Student: A phenylalanine on one of its helices marks this site on bacterial translation initiation factor IF-3, the target of an antibody Fv.

Target: MKNPPVCRLMDFGQYKYELTKKAKEAKKKQKVIKLKEVKVRPKTDEGDLQTKCNNIRKFLDEGDKVKVSVSFRGRERAHMEVGFKVVDRMKVILGEDAEIEKDASQEGNAITMILCRTKKK

Starting antibody: VH: QVQLKQSGAELVRPGASVKLSCKASGYTFTSEAVNWLKKRPGQGLEWIARIEPKNGFAYYNENFKDKATLTAEKSSSNVYMQLSSLTSEDSAVYFCARGDPGPESQNKYILAVWGTGTTVTVSS VL: DIVMTQSQKFMSTSGGDRVSITCKTSQNINRKLAWFQQKPGQSPKLLIYSASNRFTGVSDRFTGSGSGTEFIFTISYAQSEDLADYFCHQRLAYPLTFGAGTKLELK

The two are predicted to dock like this:
Amino acid sequence: MKNPPVCRLMDFGQYKYELTKKAKEAKKKQKVIKLKEVKVRPKTDEGDLQTKCNNIRKFLDEGDKVKVSVSFRGRERAHMEVGFKVVDRMKVILGEDAEIEKDASQEGNAITMILCRTKKK
Amino acid sequence: QVQLKQSGAELVRPGASVKLSCKASGYTFTSEAVNWLKKRPGQGLEWIARIEPKNGFAYYNENFKDKATLTAEKSSSNVYMQLSSLTSEDSAVYFCARGDPGPESQNKYILAVWGTGTTVTVSS
Amino acid sequence: DIVMTQSQKFMSTSGGDRVSITCKTSQNINRKLAWFQQKPGQSPKLLIYSASNRFTGVSDRFTGSGSGTEFIFTISYAQSEDLADYFCHQRLAYPLTFGAGTKLELK
Repeated sequence: MKNPPVCRLMDFGQYKYELTKKAKEAKKKQKVIKLKEVKVRPKTDEGDLQTKCNNIRKFLDEGDKVKVSVSFRGRERAHMEVGFKVVDRMKVILGEDAEIEKDASQEGNAITMILCRTKKK
Repeated sequence: QVQLKQSGAELVRPGASVKLSCKASGYTFTSEAVNWLKKRPGQGLEWIARIEPKNGFAYYNENFKDKATLTAEKSSSNVYMQLSSLTSEDSAVYFCARGDPGPESQNKYILAVWGTGTTVTVSS
Repeated sequence: DIVMTQSQKFMSTSGGDRVSITCKTSQNINRKLAWFQQKPGQSPKLLIYSASNRFTGVSDRFTGSGSGTEFIFTISYAQSEDLADYFCHQRLAYPLTFGAGTKLELK
């Protein structure tokens, strides 16, 4: 962090720019956090799973939370525990980019978990 | 004051069944899954299963899916684990456990609150 | 299943010394590791979560470090009340798994 503040006539516009940027960052921190949903099939292949995880990273980087839903239909519902394996694999792919706010659980015909952005430091 | 109080010691015969209880207090019973774990002397803890009290959904360790059955009773804030077809290998201390109710996301604390343990002894 | 390995079954202390216990994992678990203390006849007590964070009320003599596949638990000045079994636990994936434990004993 550079000290002291530079206050020159030519740099006054730059000074105001930095103040405005700081104010925008403060407002962004007060921004309402949205809950995005990413739906996944129980039989999702590796390529699609990587794509879903990339979308999750994008939402988390924007400051939003992500609900991951592994949805089961018809006879698939007899094997809903498979959803834990899918979400566990997604945890591995996401690595340290995501924290788990709510662990995987059953909601209706899905196994869901809620992710949030990993806190820095 | 989040607490998990477990039922007392059990002495049972081989081939019988036993039902262990874990009474939750100090929190909204339906808000957190409850885990069950097994501890035998000289061995590490084994995770048996977890149950979601809100809907009764249970997820089992493959090694225990034919041994243990979890249920929850919302009206009494009790979680139960029935162990069937008991053998000497089932003699152990059994714990229930849940995550910390603190303000942070709970996954990283899932086993912060432990019950007192129930000793099951299977003898002829 | 994620295997948690604590290579030392026993560790000895004469009091006041530094004790370090290692936990190795069969795969990368990021920082999803906890350390527990258990004394005979008692329930496990959570000491460290997320690899390095002390749980509420835990003495600052207990520290944790590491990530990925190798983790270290340290007692900076071992005391008689620290004589116990210590084990690691991973919370990345089901089934949840645990180290077999390291028993801290008096020399």

Tutor: Every structure and binding effect here is computed, not observed. Numbering is sequential along each chain. Antibody residues carry VH or VL, and unlabelled residues, such as that phenylalanine, F84, are the target's.

Student: VL A93 rests against D88. How does VL A93L look for binding?

Tutor: Promising: predicted binding improves. Leucine keeps D88 and reaches K91 and V92, probably covering more nonpolar helix surface. VH F57 also gains E81. This candidate becomes the parent sequence.

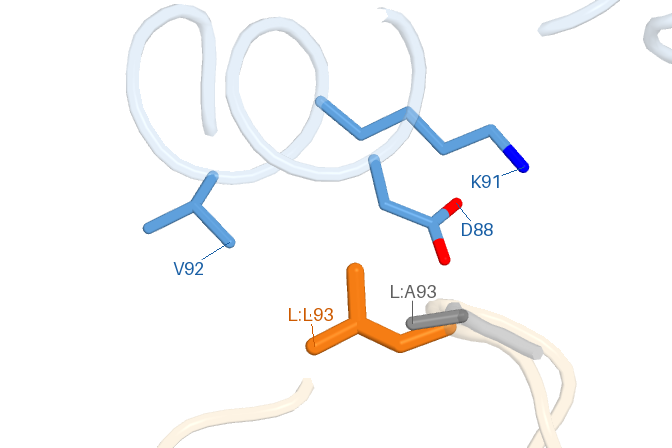
VL A93L beside D88, K91 and V92, with the old side chain gray, the new one orange and target residues blue. These views use one predicted model apiece and draw its polar contacts as dashes; only those that persist from model to model count as bonds in the text.

Student: VH Y59 lies against E81 and F84, while VH Y109 has no steady contact. If I introduce VH Y59M and VH Y109K, does binding go down?

Tutor: Yes, it drops sharply in the prediction. Methionine keeps only F84, and lysine meets D103. Losing the ring over the helix may hurt, but the two effects are entangled.

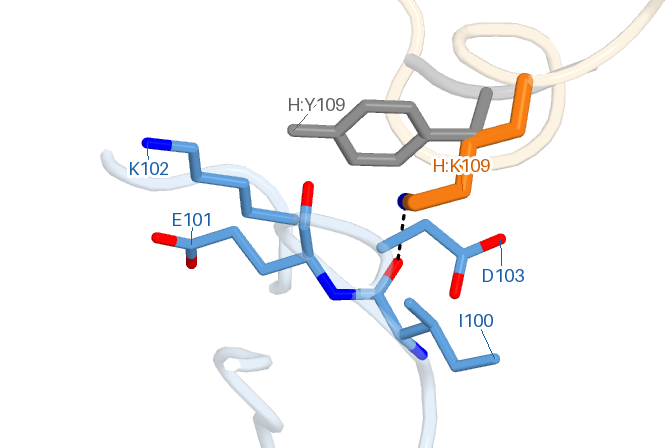
VH Y109K with I100, E101, K102 and D103.

Student: VH R50 touches F84, and VH K108 has no stable partner. Explain what VH R50W with VH K108V does.

Tutor: It impairs modelled binding. Tryptophan still meets F84, and valine finds no partner. VL N30 gains a hydrogen bond to the G95 backbone, but VH F57 loses E81 and I111. The bulkier ring might disturb nearby packing, though neither change is isolated.

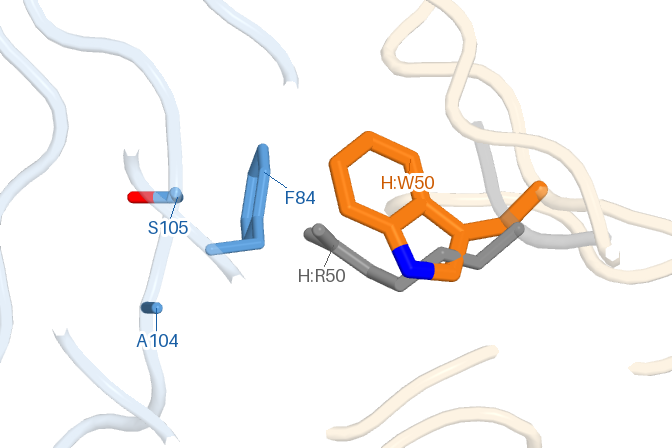
VH R50W with F84, A104 and S105.

Student: VH A33 makes no lasting contact, and VL K32 forms a salt bridge with E99. Which way do VH A33H and VL K32Y shift affinity?

Tutor: Upward; predicted affinity rises. Histidine only grazes A104 and S105. Tyrosine gives up the salt bridge to lie against I100 and hydrogen-bond to its backbone, while VL N30 bonds to the G95 backbone. These contacts may outweigh an exposed charge pair, but the credit belongs to the changes together. Both enter the parent sequence.

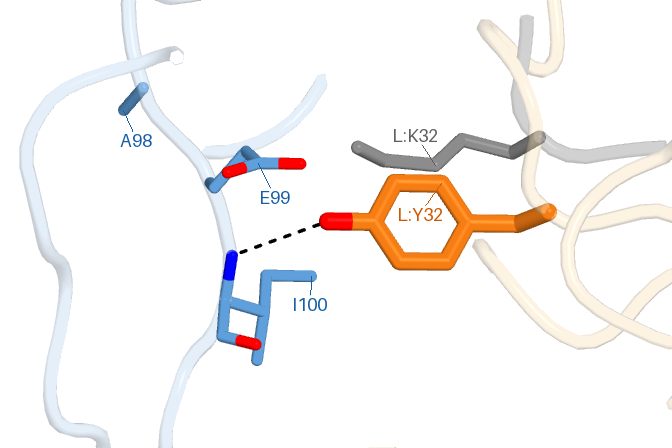
VL K32Y with A98, E99 and I100.

Student: VH Y109 now leans on K102 and D103. What would you expect from VH Y109E?

Tutor: Expect roughly unchanged binding. Glutamate holds neither contact, which suggests they contribute little. The parent sequence keeps its tyrosine.

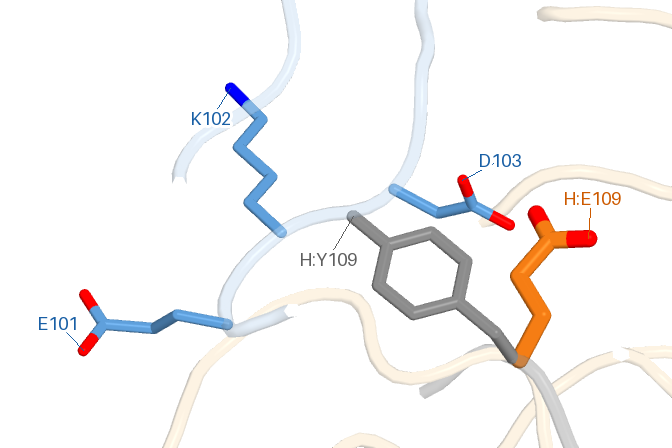
VH Y109E with E101, K102 and D103.

Student: VH N55 just brushes Q106. How does VH N55S look?

Tutor: Unremarkable, with computed binding about the same. Serine hydrogen-bonds to Q106, while VH F57 loses E81. The new bond may merely replace one with water, and the change is not kept.

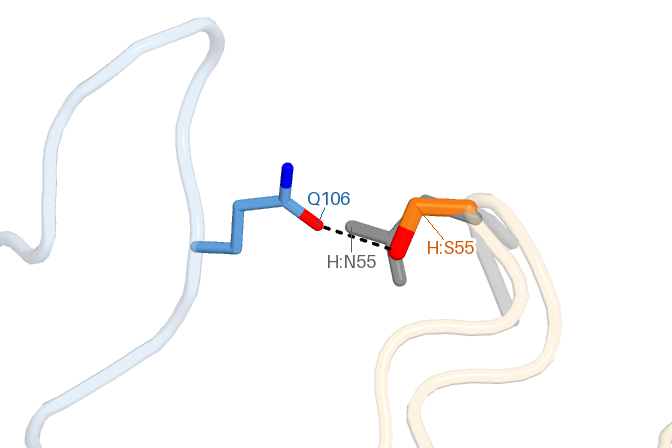
VH N55S with Q106.

Student: VH E52 contacts S105 and Q106 and hydrogen-bonds to the Q106 backbone. If I introduce VH E52Q, does binding go down?

Tutor: No, it is predicted to hold steady. Glutamine preserves that bond and the Q106 contact, so the charge seems dispensable. VH N55 gains a bond to Q106, while VH F57 loses I111 and VL Y94 loses F84. The parent sequence stands.

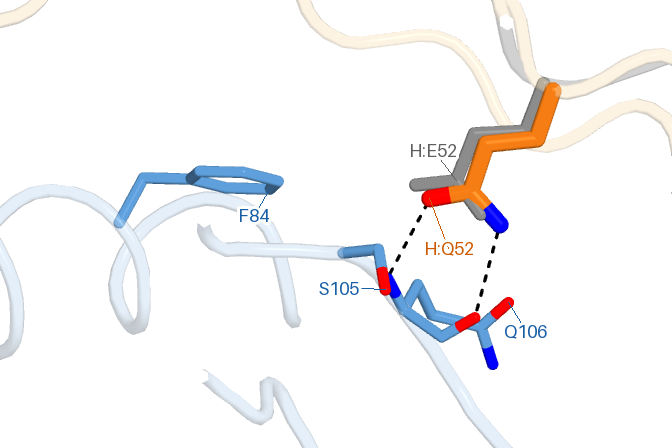
VH E52Q with F84, S105 and Q106.

Student: VL N28 has no regular contact with the target. Explain what VL N28R does.

Tutor: It leaves modelled binding essentially unchanged and is not carried forward. Arginine forms a salt bridge with E96, but a charge pair at the wet edge of an interface probably earns little.

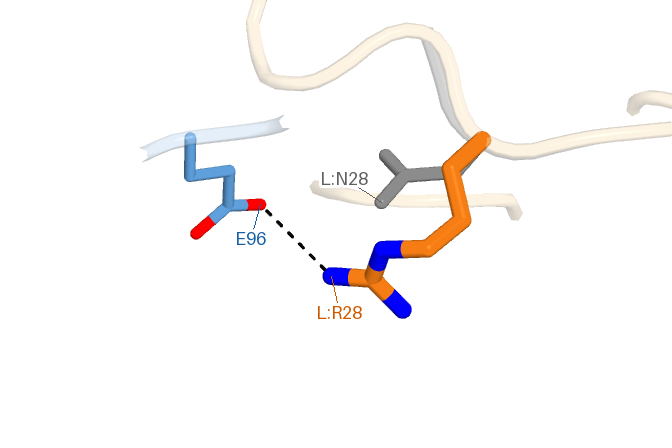
VL N28R with E96.

Student: VL R91 now only skims D103. Predict the direction in which VL R91E shifts affinity.

Tutor: Downward; affinity likely drops a long way. The antibody shifts its pose, and the glutamate's backbone hydrogen-bonds to K85. Reversing the charge near D103 plausibly causes repulsion, so even a lightly touching residue can matter.

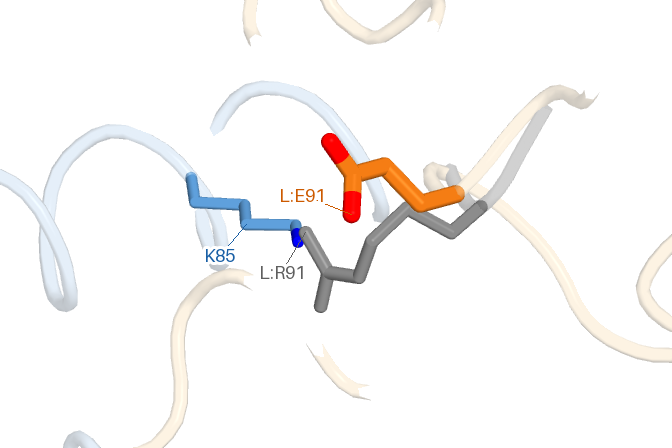
VL R91E with K85, the old antibody laid onto the new pose.

Student: VH F57 covers M80, E81, F84, Q106 and I111, while VH Q106 grazes E99 and I100. What would you expect from VH F57I with VH Q106S?

Tutor: Expect weaker binding. Isoleucine retains only the target's Q106, serine has no steady contact, and both VH R50 and VL Y94 lose F84. Isoleucine probably cannot span the patch as the ring does, though the serine may contribute too.

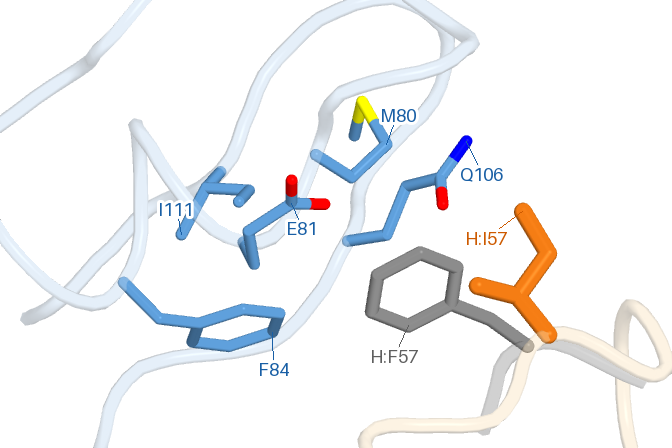
VH F57I with M80, E81, F84, Q106 and I111.

Student: VH F57 covers that same patch, and VL L92 lies against K91, bonding to it through its own backbone. How do VH F57Y and VL L92R look together?

Tutor: Poor; predicted binding deteriorates greatly. No reliable pose emerges, so contacts cannot explain it. A hydroxyl in a largely nonpolar patch or a positive charge beside K91 could each be costly.

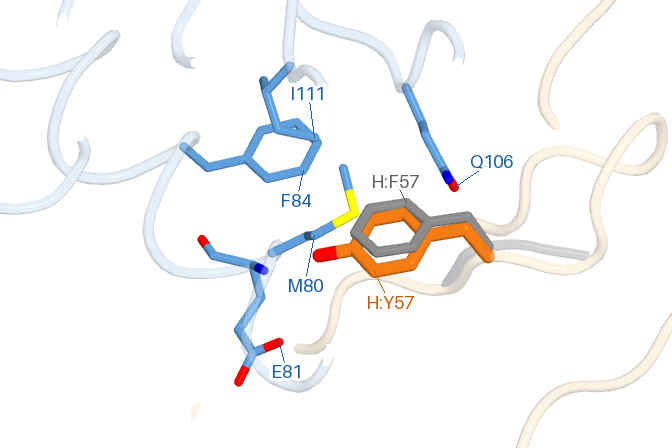
VH F57Y with M80, E81, F84, Q106 and I111, the variant laid onto the earlier pose.

Student: VH Y59 sits on E81 and F84. If I introduce VH Y59S alone, does binding go down?

Tutor: Yes, the prediction has it falling. Serine keeps F84 but not E81, VL Y94 loses F84, and VH Y109 loses K102. As with methionine, the missing ring may leave the helix less well covered.

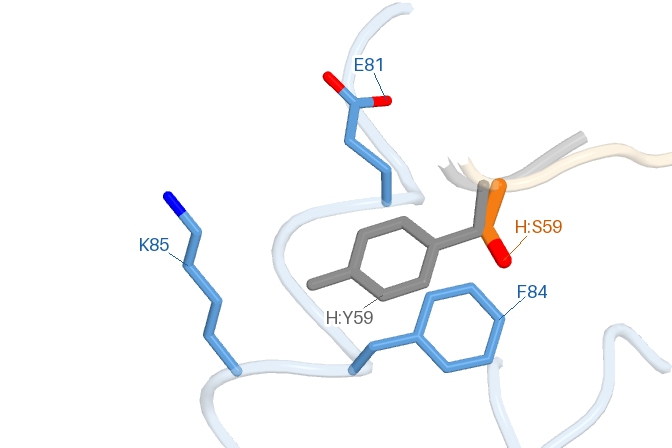
VH Y59S with E81, F84 and K85.

Student: VL N30 bonds to the G95 backbone and touches E96, while VL R91 skims D103. Explain what VL N30D with VL R91N does.

Tutor: It severely impairs computed binding, leaving no trustworthy pose to inspect. The pair adds negative charge near E96 and removes positive charge near D103. Either could be unfavorable on this acidic surface.

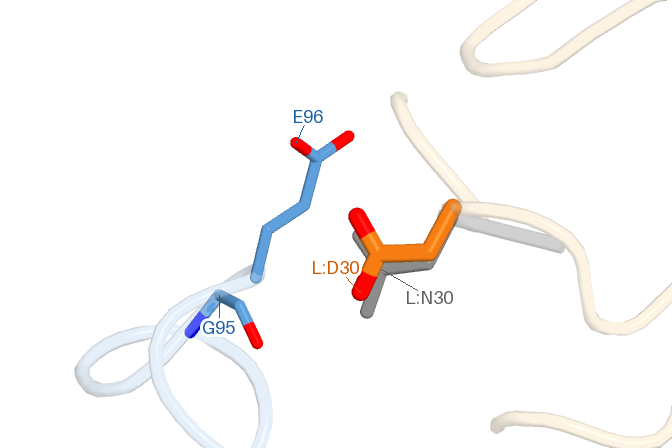
VL N30D with G95 and E96, the variant laid onto the earlier pose.

Student: VH Y59 meets E81 and F84, and VH S105 meets E101. Which way do VH Y59F and VH S105A shift affinity?

Tutor: Neither direction; affinity is likely about unchanged. Both new side chains keep those contacts, though VH F57 loses E81. Neither hydroxyl seems necessary, and the ring appears to be what counts at VH 59. The parent sequence stays.

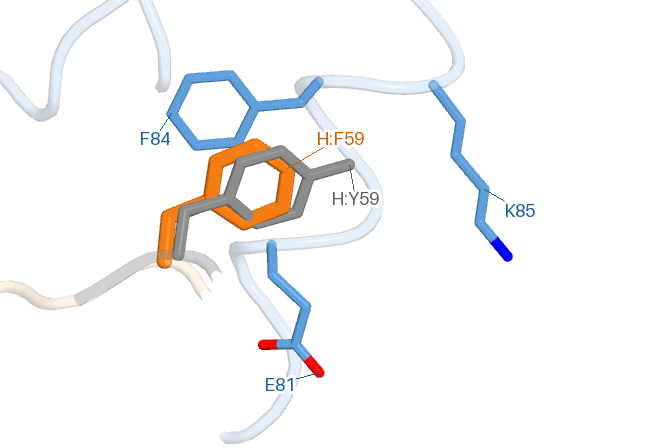
VH Y59F with E81, F84 and K85.

Student: VH E52 touches S105 and bonds to the Q106 backbone, and VH S105 rests on E101. What would you expect from VH E52H with VH S105N?

Tutor: Expect much weaker binding. Neither new residue holds a contact, VH F57 loses E81, and VL Y94 loses F84. Since glutamine and alanine are tolerated at these respective positions, shape or size may be the trouble, at either or both.

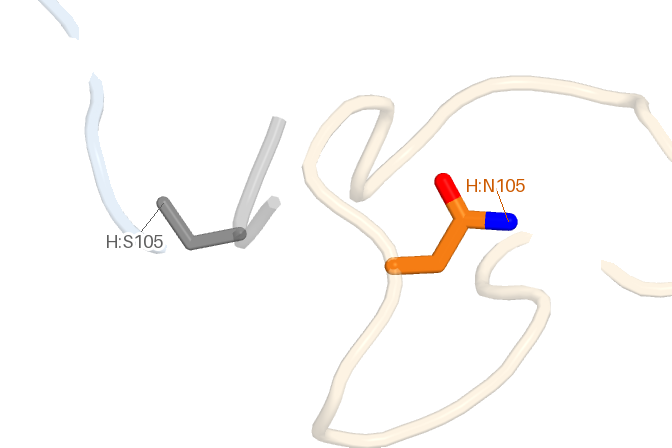
VH S105N, the old antibody laid onto the new pose, with no target residue near enough to draw.

Student: VL Y32 lies against I100 and hydrogen-bonds to its backbone. How does VL Y32F look?

Tutor: Poor; modelled binding worsens. Phenylalanine still touches I100 but cannot make the bond. Only the hydroxyl differs, which suggests that its bond to the strand has real value.

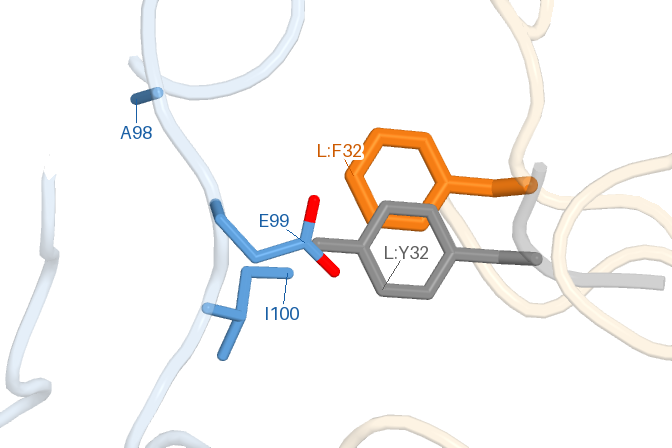
VL Y32F with A98, E99 and I100.

Student: VL N30 bonds to the G95 backbone and contacts E96. If I introduce VL N30Y, does binding go down?

Tutor: Yes, it is predicted to drop. Tyrosine rests on G95 and E96 without the hydrogen bond, and extra bulk apparently cannot replace a well-placed amide.

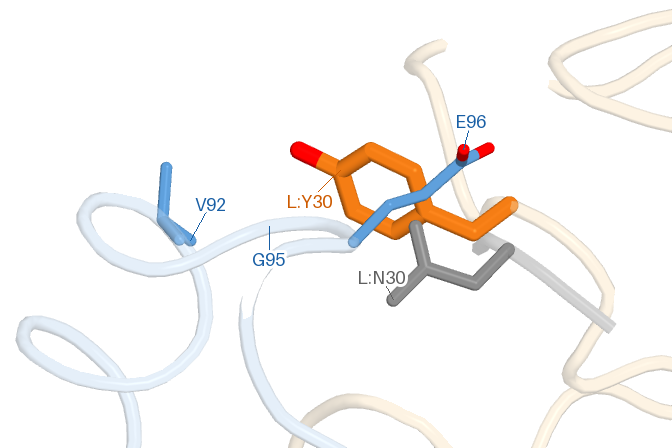
VL N30Y with V92, G95 and E96.

Student: Which candidate is best overall?

Tutor: The one carrying VL A93L, VH A33H and VL K32Y. It is predicted to bind far better than the starting antibody, with a confidently modelled interface.

Final antibody: VH: QVQLKQSGAELVRPGASVKLSCKASGYTFTSEHVNWLKKRPGQGLEWIARIEPKNGFAYYNENFKDKATLTAEKSSSNVYMQLSSLTSEDSAVYFCARGDPGPESQNKYILAVWGTGTTVTVSS VL: DIVMTQSQKFMSTSGGDRVSITCKTSQNINRYLAWFQQKPGQSPKLLIYSASNRFTGVSDRFTGSGSGTEFIFTISYAQSEDLADYFCHQRLLYPLTFGAGTKLELK

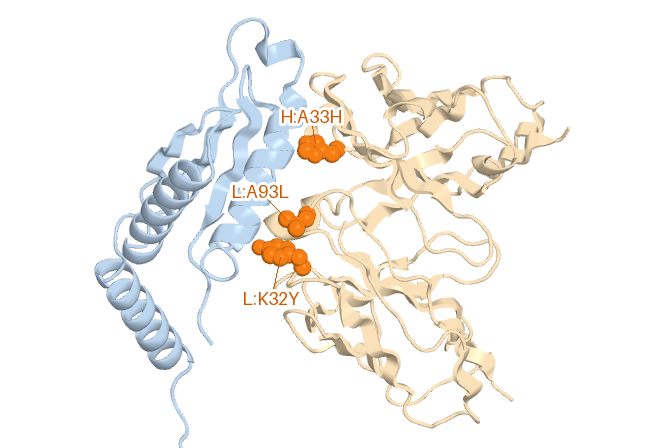
The final complex, with the target pale blue, the antibody pale orange and side chains that differ from the start as orange spheres.

Student: So what does this target want from a binder?

Tutor: The predictions favor close packing around F84, supplied by VH R50, VH F57, VH Y59 and VL Y94. VH 57 seems suited to phenylalanine and VH 59 to either tyrosine or phenylalanine. Further along the helix, they favor leucine at VL 93 against D88, K91 and V92, next to VL L92.

They also favor hydrogen bonds to the target's backbone: tyrosine at VL 32 for I100, asparagine at VL 30 for G95, and glutamate or glutamine at VH 52 for Q106. Arginine is best kept at VL 91.

They argue against negative charge at VL 91, shrinking VH 59 to serine, and losing the bonds from VL 30 and VL 32. Replacing VH R50, VH F57 or VL L92 looks risky, though the evidence comes only from paired changes. New polar contacts at the rim, as from VL 28 or VH 55, bring no clear predicted gain.